Biochemist: The target is the minor curlin subunit, a bacterial protein, and the binder is a nanobody, with each chain numbered straight through from its first residue.
Target sequence: MGQVGTDNSARVRQEGSKLLSVISQEGGNNRAKVDQAGNYNFAYIEQTGNANDASISQSAYGNSAAIIQKGSGNKANITQYGTQKTAVVVQKQSHMAIRVTQR
Starting binder, our first template: DVQLVESGGGVVQPGGSLRLSCVASGYTFSNSFVGWYRQAPGKEREKVAHIFPNDTTDYADSAKGRFTISRDESKNTVYLQMNSLRPEDTAAYYCRALVQSEAALYWGQGTLVTVSS

Computed backbone of the complex, before any changes:
Amino acid sequence: MGQVGTDNSARVRQEGSKLLSVISQEGGNNRAKVDQAGNYNFAYIEQTGNANDASISQSAYGNSAAIIQKGSGNKANITQYGTQKTAVVVQKQSHMAIRVTQR
Amino acid sequence: DVQLVESGGGVVQPGGSLRLSCVASGYTFSNSFVGWYRQAPGKEREKVAHIFPNDTTDYADSAKGRFTISRDESKNTVYLQMNSLRPEDTAAYYCRALVQSEAALYWGQGTLVTVSS
């Protein structure tokens, strides 16, 4: 017990086929959003801490994205428009922000 | 048929080292999110380490500085090098892969690590 926080939110929207998203949230007030379109796109979000905000948006096909947040108040956004792109964001401090866009 | 097989577990004294191997069949580890997890008796399975397609790695706090995850694509194998082992590391260790071509998650059957003083 204790791995499930309070007031965490996750939203997954998938339009296409062979789309996989995995969201793991531990702590409180973490927000995770995954928008996947197309085919064979992978999204992975792991949030441990409080008030972290993660967003992954994928289109086309074969894209892989991961956001790992360990701390508080971190923000990360990955957007992949191209094909077979890989992006991994790891934030292990607090109040870090990053935006990754791949075409 | 996708299968993950772990090996390399055993009994070791505190301060010792072990290298675990996870060999995949039925697909390749390239473009896979692969991780090591462990489960001690009576506890929930917990993350130890992940390796991502661009070879970025991530570790649980309990593993930092002692464990190293790596991949050898030519052998279709992911390793966990465990150094400075402690009794608290005693657990069954499992390999998990998120396989893009299958859009699915697979677990291995586990390998037992015992660290006894």
Every structure and binding effect we discuss is a computed prediction, not a measurement. The first candidate is F52Y+R96S. In the template, F52 in CDR2 packs against the target's Y44, A66, I68 and V88, while R96 in CDR3 only grazes Y44. Does this pair sacrifice binding strength?

Structural biologist: Yes, predicted strength is sacrificed, and by a large margin. The model finds no reliable placement for the candidate, so there are no new contacts to read. Tyrosine puts a hydroxyl into a mostly nonpolar patch, which may hurt, but R96S changed too and the blame can't be divided. The template stays.

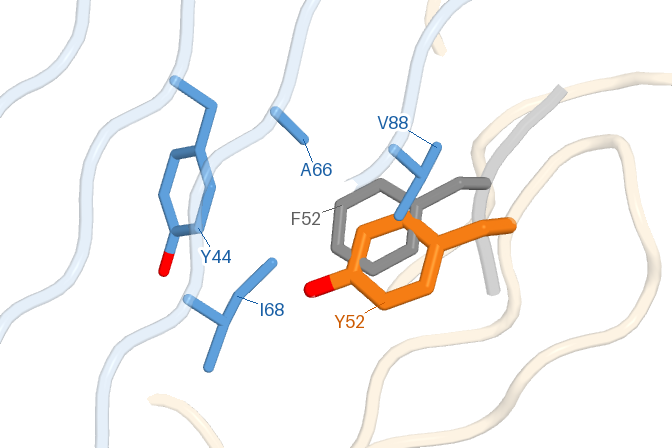
Close-up of F52Y, with the old side chain in gray, the new one in orange and target residues Y44, A66, I68 and V88 in blue. These views use one predicted model apiece and draw its polar contacts as dashes; some don't hold up in repeat predictions, and the text doesn't count them.

Biochemist: Next is L98I. L98 sits in CDR3 and packs on the target's L20 and F42. Does the substitution bring about stronger binding than the template's?

Structural biologist: No; predicted binding matches the template, which we keep. I98 touches the same L20 and F42. The likely reason is that one branched nonpolar side chain replaces another of the same size.

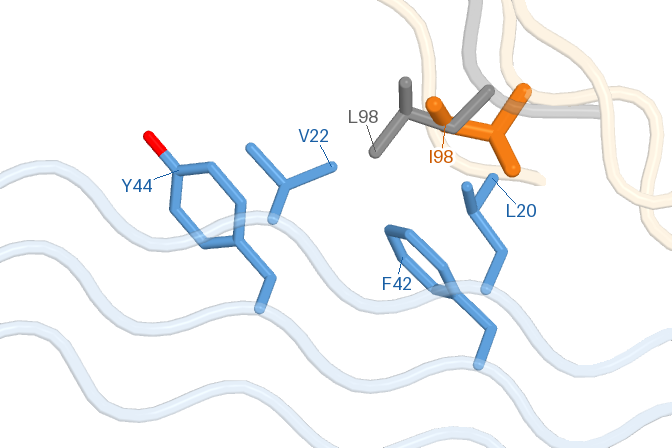
Close-up of L98I near target residues L20, V22, F42 and Y44.

Biochemist: Now T56M. T56, in CDR2, rests on the target's V88. Is this candidate predicted to improve on the template?

Structural biologist: No, it is predicted to be a step backward, so the template is unchanged. M56 still reaches V88, but the binder's F52 loses its packing on Y44. Perhaps the longer, flexible methionine disturbs its neighbor.

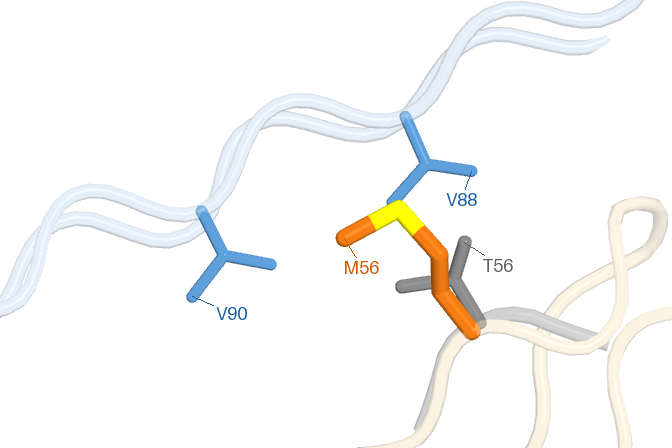
Close-up of T56M near target residues V88 and V90.

Biochemist: Back to CDR3 with L98F. The leucine packs on the target's L20 and F42. Would phenylalanine count as affinity-maturing?

Structural biologist: No, predicted affinity stays flat, and the template stands. F98 keeps L20 and F42, and the binder's L105 now packs on L20. Against that, F33 loses Y44, while Q100 loses its packing on G62 and a hydrogen bond to the backbone of N63. These gains and losses may roughly cancel.

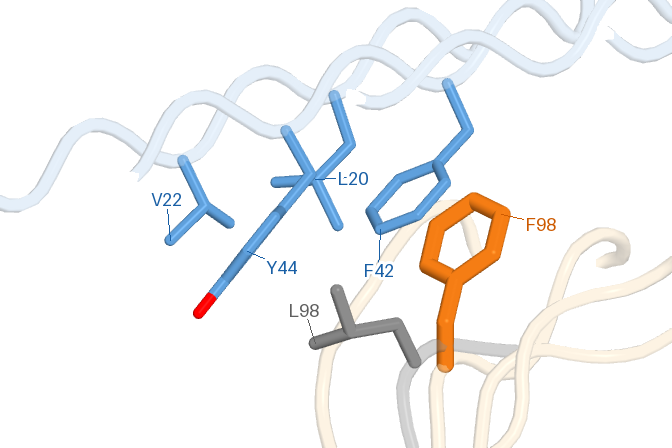
Close-up of L98F near target residues L20, V22, F42 and Y44.

Biochemist: The next candidate is T56N+A104V. T56 packs on the target's V88, and A104 in CDR3 just brushes L20. Is the binder improved?

Structural biologist: It appears not; predicted binding worsens, and the template is kept. N56 has only a marginal touch on V88, V104 does no more at L20 than alanine did, and Q100 loses its packing on G62. A polar amide is probably a poor partner for valine, though the two substitutions were not separated.

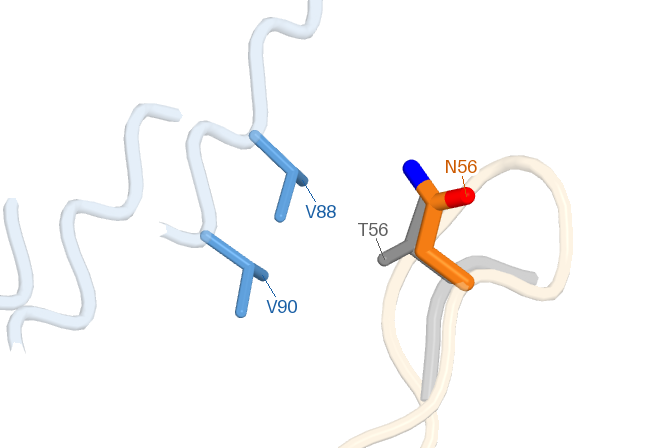
Close-up of T56N near target residues V88 and V90.

Biochemist: F52Q returns to the CDR2 residue that packs on the target's Y44, A66, I68 and V88. Does it sacrifice binding strength?

Structural biologist: Yes, a large loss is predicted, and this time one substitution accounts for it. The model can't place the candidate dependably. Glutamine is polar and lacks an aromatic ring, so it likely suits this largely nonpolar patch badly. The template remains.

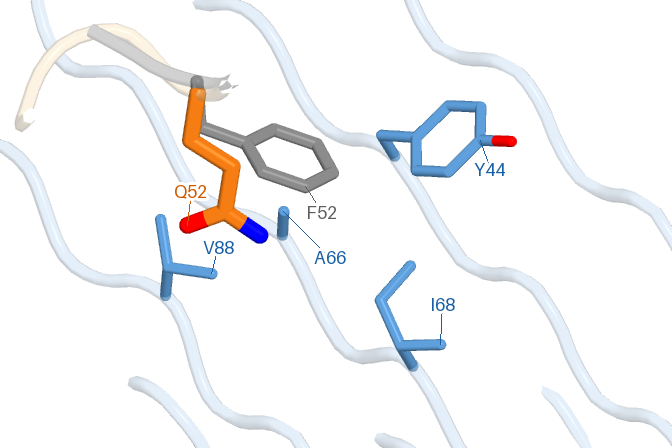
Close-up of F52Q, with the variant laid onto the earlier design's pose, near target residues Y44, A66, I68 and V88.

Biochemist: Now R96Y+Q100D, both in CDR3. R96 barely meets the target's Y44. The Q100 side chain hydrogen-bonds to the backbone of Y40, G62 and N63 and to S64, and also packs on G62. Does stronger binding result?

Structural biologist: No, binding is predicted to weaken greatly, with no trustworthy pose. Aspartate is shorter than glutamine and charged, so it may not replace that hydrogen bonding. R96Y could contribute as well. We keep the template.

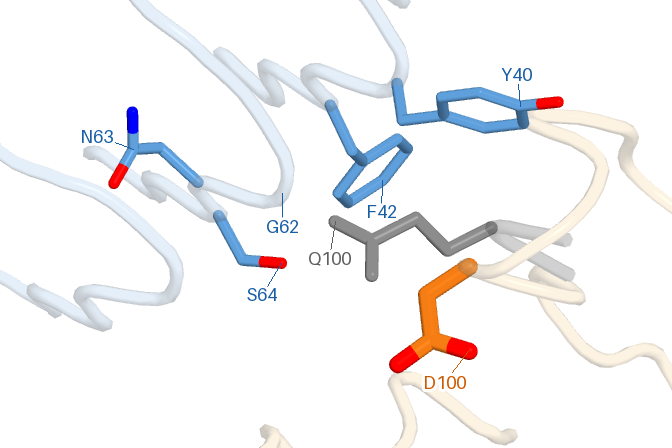
Close-up of Q100D near target residues Y40, F42, G62, N63 and S64.

Biochemist: L98Y is next, at the CDR3 position that packs on the target's L20 and F42. Is it predicted to be an improvement on the template?

Structural biologist: Yes, an improvement, so Y98 enters the template. Y98 still packs on L20 and F42, while Q100 loses its packing on G62 and its bond to the N63 backbone. The listed contacts don't explain the gain. Since L98F made no difference, the hydroxyl may matter more than the ring alone.

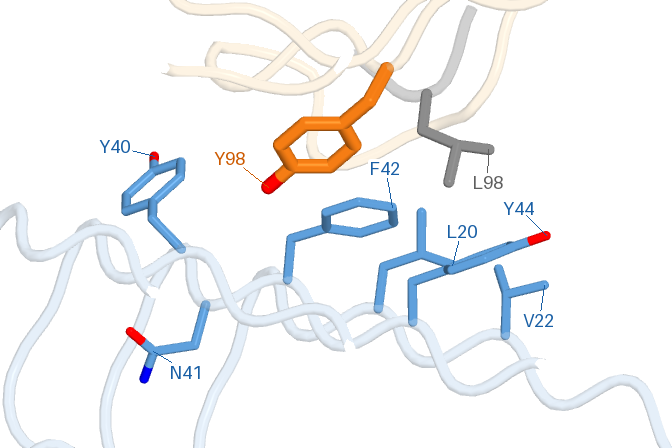
Close-up of L98Y near target residues L20, V22, Y40, N41, F42 and Y44.

Biochemist: On that new template, F52L+Y98F+Q100D. F52 covers the target's Y44, A66, I68 and V88; Y98 packs on L20 and F42; Q100 now hydrogen-bonds only to the G62 backbone. Would this be affinity-maturing?

Structural biologist: No, it is predicted to erode affinity severely, and the template holds. The binder docks differently: L52 lands on M1, F98 on F42, Y44 and A66, and D100 on I68. A charged aspartate against isoleucine looks unfavorable, but three substitutions share the result.

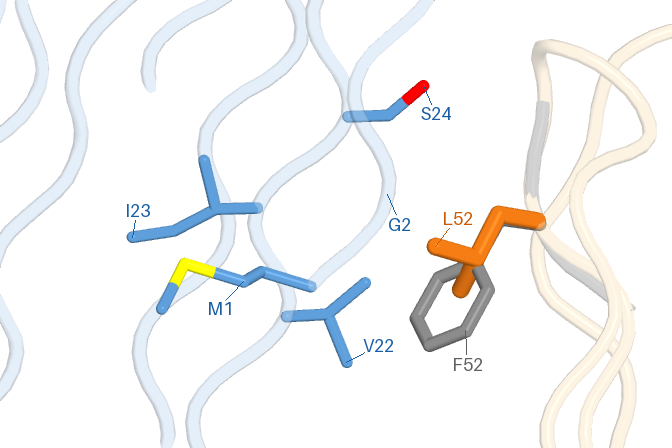
Close-up of F52L, with the old binder laid onto the new pose, near target residues M1, G2, V22, I23 and S24.

Biochemist: D58G, in CDR2. D58 forms a salt bridge with the target's K70 and packs on I68, although it also sits near the like-charged E46. Is the binder improved?

Structural biologist: It appears not; predicted binding worsens drastically, and no dependable pose emerges. Glycine has no side chain, so it can't supply the negative charge that pairs with K70. That is the likely cause. The template is unchanged.

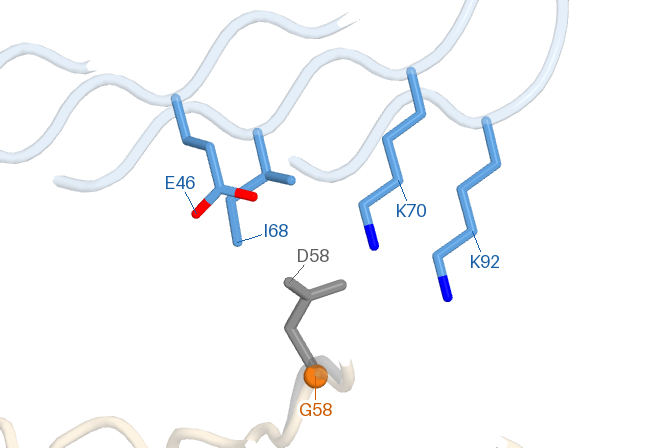
Close-up of D58G, with the variant laid onto the earlier design's pose, near target residues E46, I68, K70 and K92.

Biochemist: Then H50V+S101R. H50 in CDR2 packs on the target's Y44 and hydrogen-bonds to it; S101 in CDR3 only skims Y40. Does the pair sacrifice binding strength?

Structural biologist: No, predicted strength improves, and both substitutions join the template. Yet V50 has no lasting contact with the target, and R101 still only skims Y40. The contacts don't explain the gain, and nothing shows which substitution brings it.

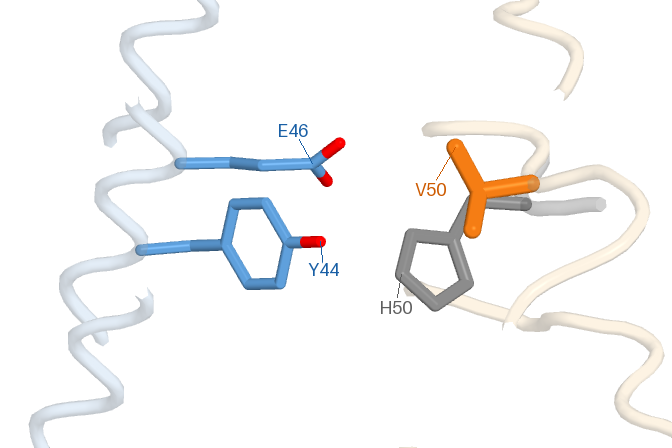
Close-up of H50V near target residues Y44 and E46.

Biochemist: F52I+D58E+Y98W follows. F52 packs on the target's Y44, A66, I68 and V88; D58 now bridges both K70 and K92, packs on I68 and lies near E46; Y98 packs on L20 and F42. Does stronger binding result?

Structural biologist: No, binding is predicted to weaken greatly, so the template stays. E58 keeps both salt bridges and I68, W98 keeps L20 and F42, and Q100 gains a bond to the Y40 backbone. The visible loss is at I52, which reaches only I68, perhaps because it is smaller. That hardly explains so large a drop, and the substitutions are not separated.

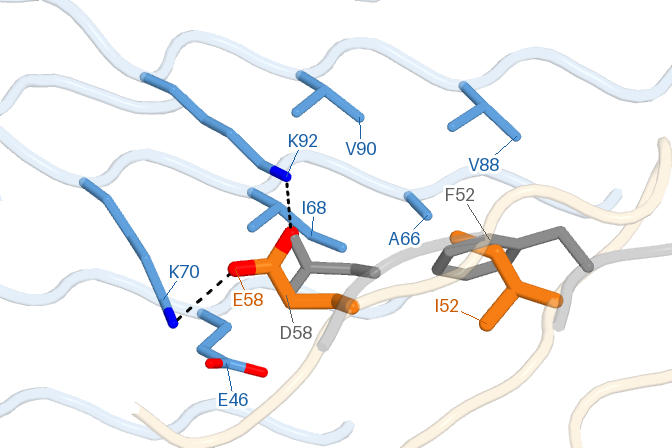
Close-up of D58E and F52I near target residues E46, A66, I68, K70, V88, V90 and K92.

Biochemist: Now F33W+N54F+Y59E. F33 in CDR1 packs on the target's F42 and Y44, N54 in CDR2 on T86, and Y59 in CDR2 hydrogen-bonds to K70 through its own backbone. Is this candidate an improvement?

Structural biologist: No, a step backward is predicted, and the template is retained. W33 shifts to F42, S64, A65 and A66; F54 stays on T86; E59 keeps its backbone bond. P53, Q100 and A103 gain packing, but D58 loses I68. The bulkier tryptophan may force that shift, though the contacts don't settle the cause.

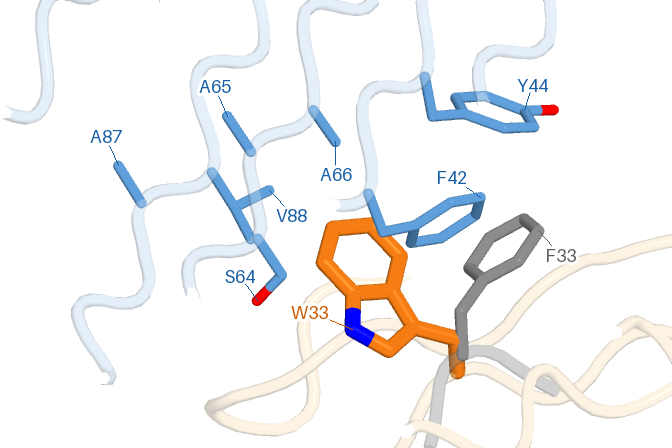
Close-up of F33W near target residues F42, Y44, S64, A65, A66, A87 and V88.

Biochemist: R101Y+A103E+A104I changes three CDR3 residues. R101 skims the target's Y40, A103 packs on K18, and A104 lightly touches L20. Would this mature affinity?

Structural biologist: No, it is predicted to erode affinity severely, without a usable pose. Glutamate might have been expected to attract K18, but any such benefit doesn't show. Larger side chains in place of two alanines may crowd the loop. The template stands, and the three effects remain tangled.

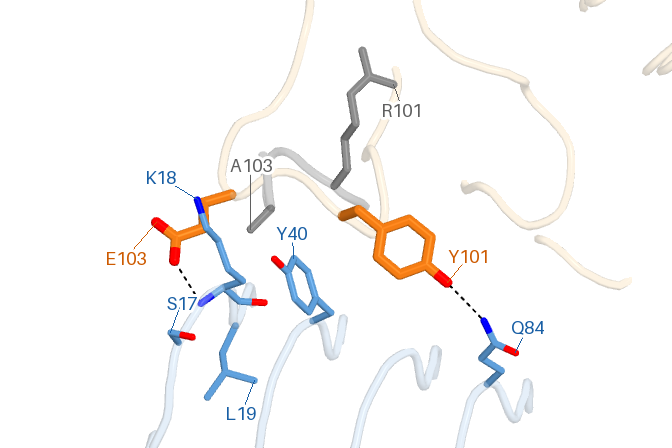
Close-up of A103E and R101Y near target residues S17, K18, L19, Y40 and Q84.

Biochemist: T56I+Y98V+Q100S. T56 packs on the target's V88, Y98 on L20 and F42, and the Q100 side chain bonds to the G62 backbone. Is the binder improved?

Structural biologist: It appears not; predicted binding is far worse, and the model offers no credible pose. Valine removes the aromatic ring at 98, and serine is shorter than glutamine at 100, so either could cost contacts. The result can't be assigned to any one of the three. The template remains.

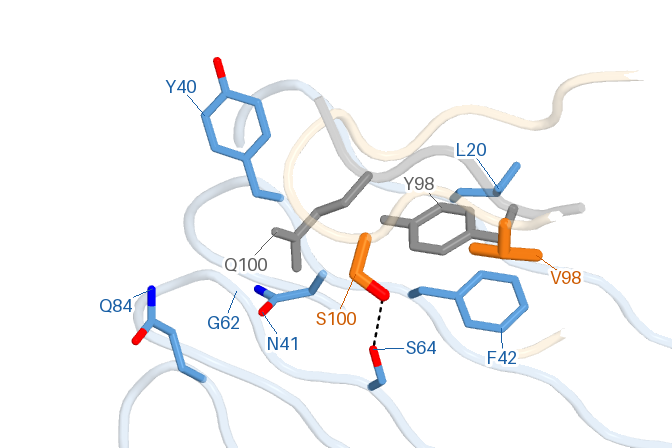
Close-up of Y98V and Q100S near target residues L20, Y40, N41, F42, G62, S64 and Q84.

Biochemist: F52L+N54G+T56I stays within CDR2. F52 packs on the target's Y44, A66, I68 and V88, N54 on T86, and T56 on V88. Does it sacrifice binding strength?

Structural biologist: No, predicted strength improves, and all three enter the template. L52 now packs only on V88, G54 has no steady contact, and I56 stays on V88. Elsewhere P53 gains V88, Q100 gains G62 and A103 gains Y40, while K64 moves out of range of the like-charged K92. Nonpolar L52 and I56 suit valine, but the gain belongs to the trio.

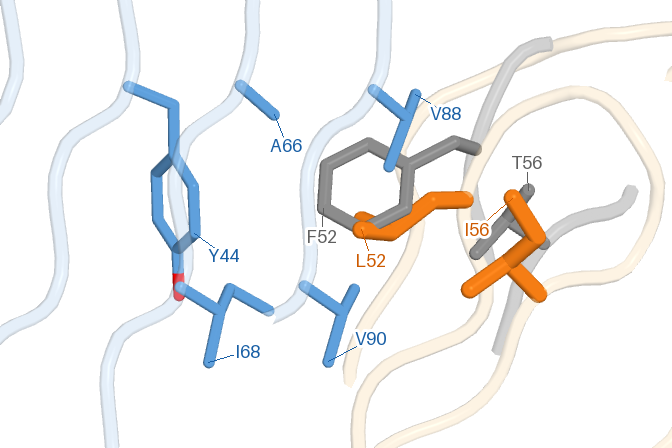
Close-up of F52L and T56I near target residues Y44, A66, I68, V88 and V90.

Biochemist: On this template, L52N. L52 packs on the target's V88. Does asparagine bring stronger binding?

Structural biologist: No, binding is predicted to weaken greatly, and the pose can't be trusted. As a single substitution, this points to position 52 itself: a polar amide is likely a poor match for V88. We keep L52.

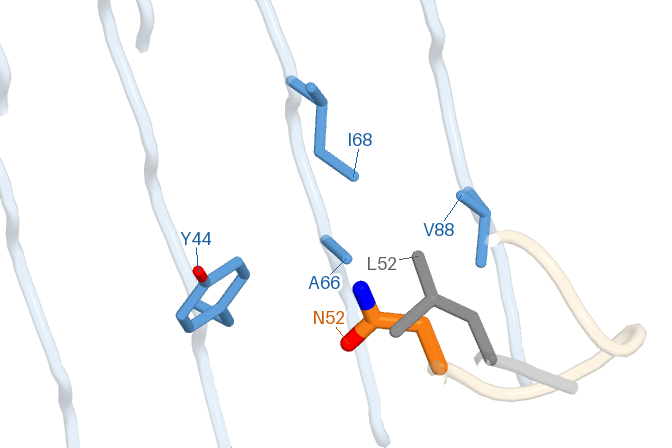
Close-up of L52N near target residues Y44, A66, I68 and V88.

Biochemist: Q100Y+L105I, both in CDR3. The Q100 side chain bonds to the target's G62 backbone and packs on G62; L105 packs on L20. Is an improvement predicted?

Structural biologist: No, a step backward, so the template stays. Y100 packs on S64 and loses both G62 interactions, while I105 still packs on L20. Losing the glutamine's amide is the likelier cost, though the pair was tested together.

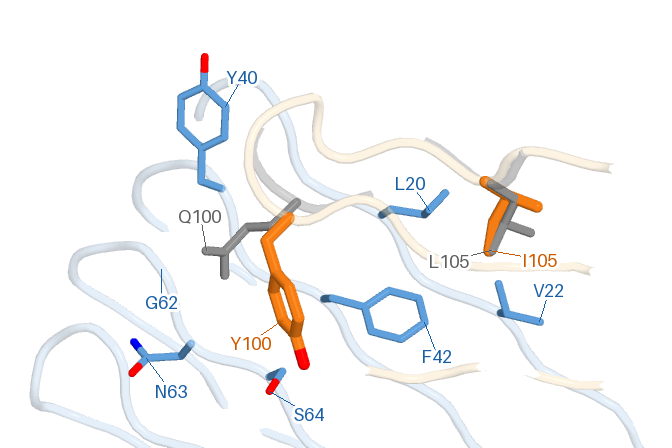
Close-up of Q100Y and L105I near target residues L20, V22, Y40, F42, G62, N63 and S64.

Biochemist: And L105F, where the leucine packs on the target's L20. Would this be affinity-maturing?

Structural biologist: No, it is predicted to erode affinity, and L105 stays. F105 packs on L20, V22 and F42, so it makes more contacts yet fares worse. The contacts don't explain that; the larger ring may carry a cost they don't show.

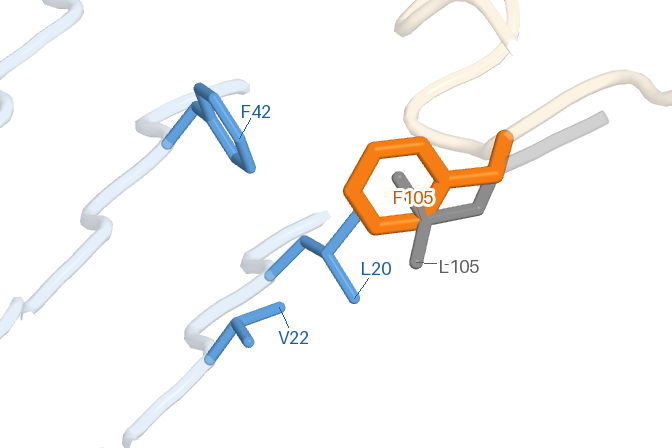
Close-up of L105F near target residues L20, V22 and F42.

Biochemist: Which design stands as the overall best?

Structural biologist: The template that took in F52L+N54G+T56I. Relative to the start it carries H50V, F52L, N54G, T56I, L98Y and S101R, and it is predicted to bind far better.
Best design: DVQLVESGGGVVQPGGSLRLSCVASGYTFSNSFVGWYRQAPGKEREKVAVILPGDITDYADSAKGRFTISRDESKNTVYLQMNSLRPEDTAAYYCRAYVQREAALYWGQGTLVTVSS

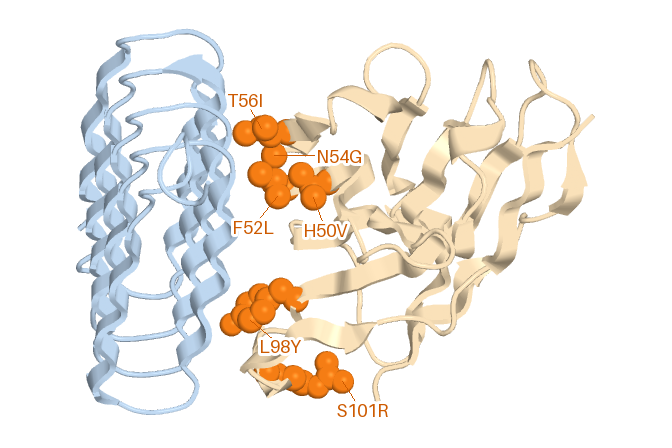
The whole final complex, with the target in pale blue, the binder in pale orange and the side chains that differ from the start as orange spheres.

Biochemist: So what does this target want from a binder?

Structural biologist: The predictions favor a nonpolar side chain at 52, facing V88. Glutamine and asparagine each failed there alone, and leucine succeeded only alongside G54 and I56. At 56, isoleucine works in that company, while methionine alone was worse.

At 98, over L20 and F42, tyrosine is favored; leucine, isoleucine and phenylalanine were about equal to one another when tested alone. At 105, leucine on L20 is best left alone, since phenylalanine was worse.

Charge matters at 58, where aspartate pairs with K70 and K92. Glycine there was very costly, and glutamate is unproven because it came with other changes. K47 makes a similar pairing with E46, but it was never varied.

At 100, keep glutamine, whose side chain bonds to the G62 backbone. Every candidate that replaced it did worse, though always with other substitutions. Likewise, F33, Y59 and A103 changed only within losing groups, so keeping them is the cautious choice. The benefit of V50 with R101 is predicted but unexplained. Above all, avoid polar groups facing V88, and don't assume that more contacts mean stronger binding.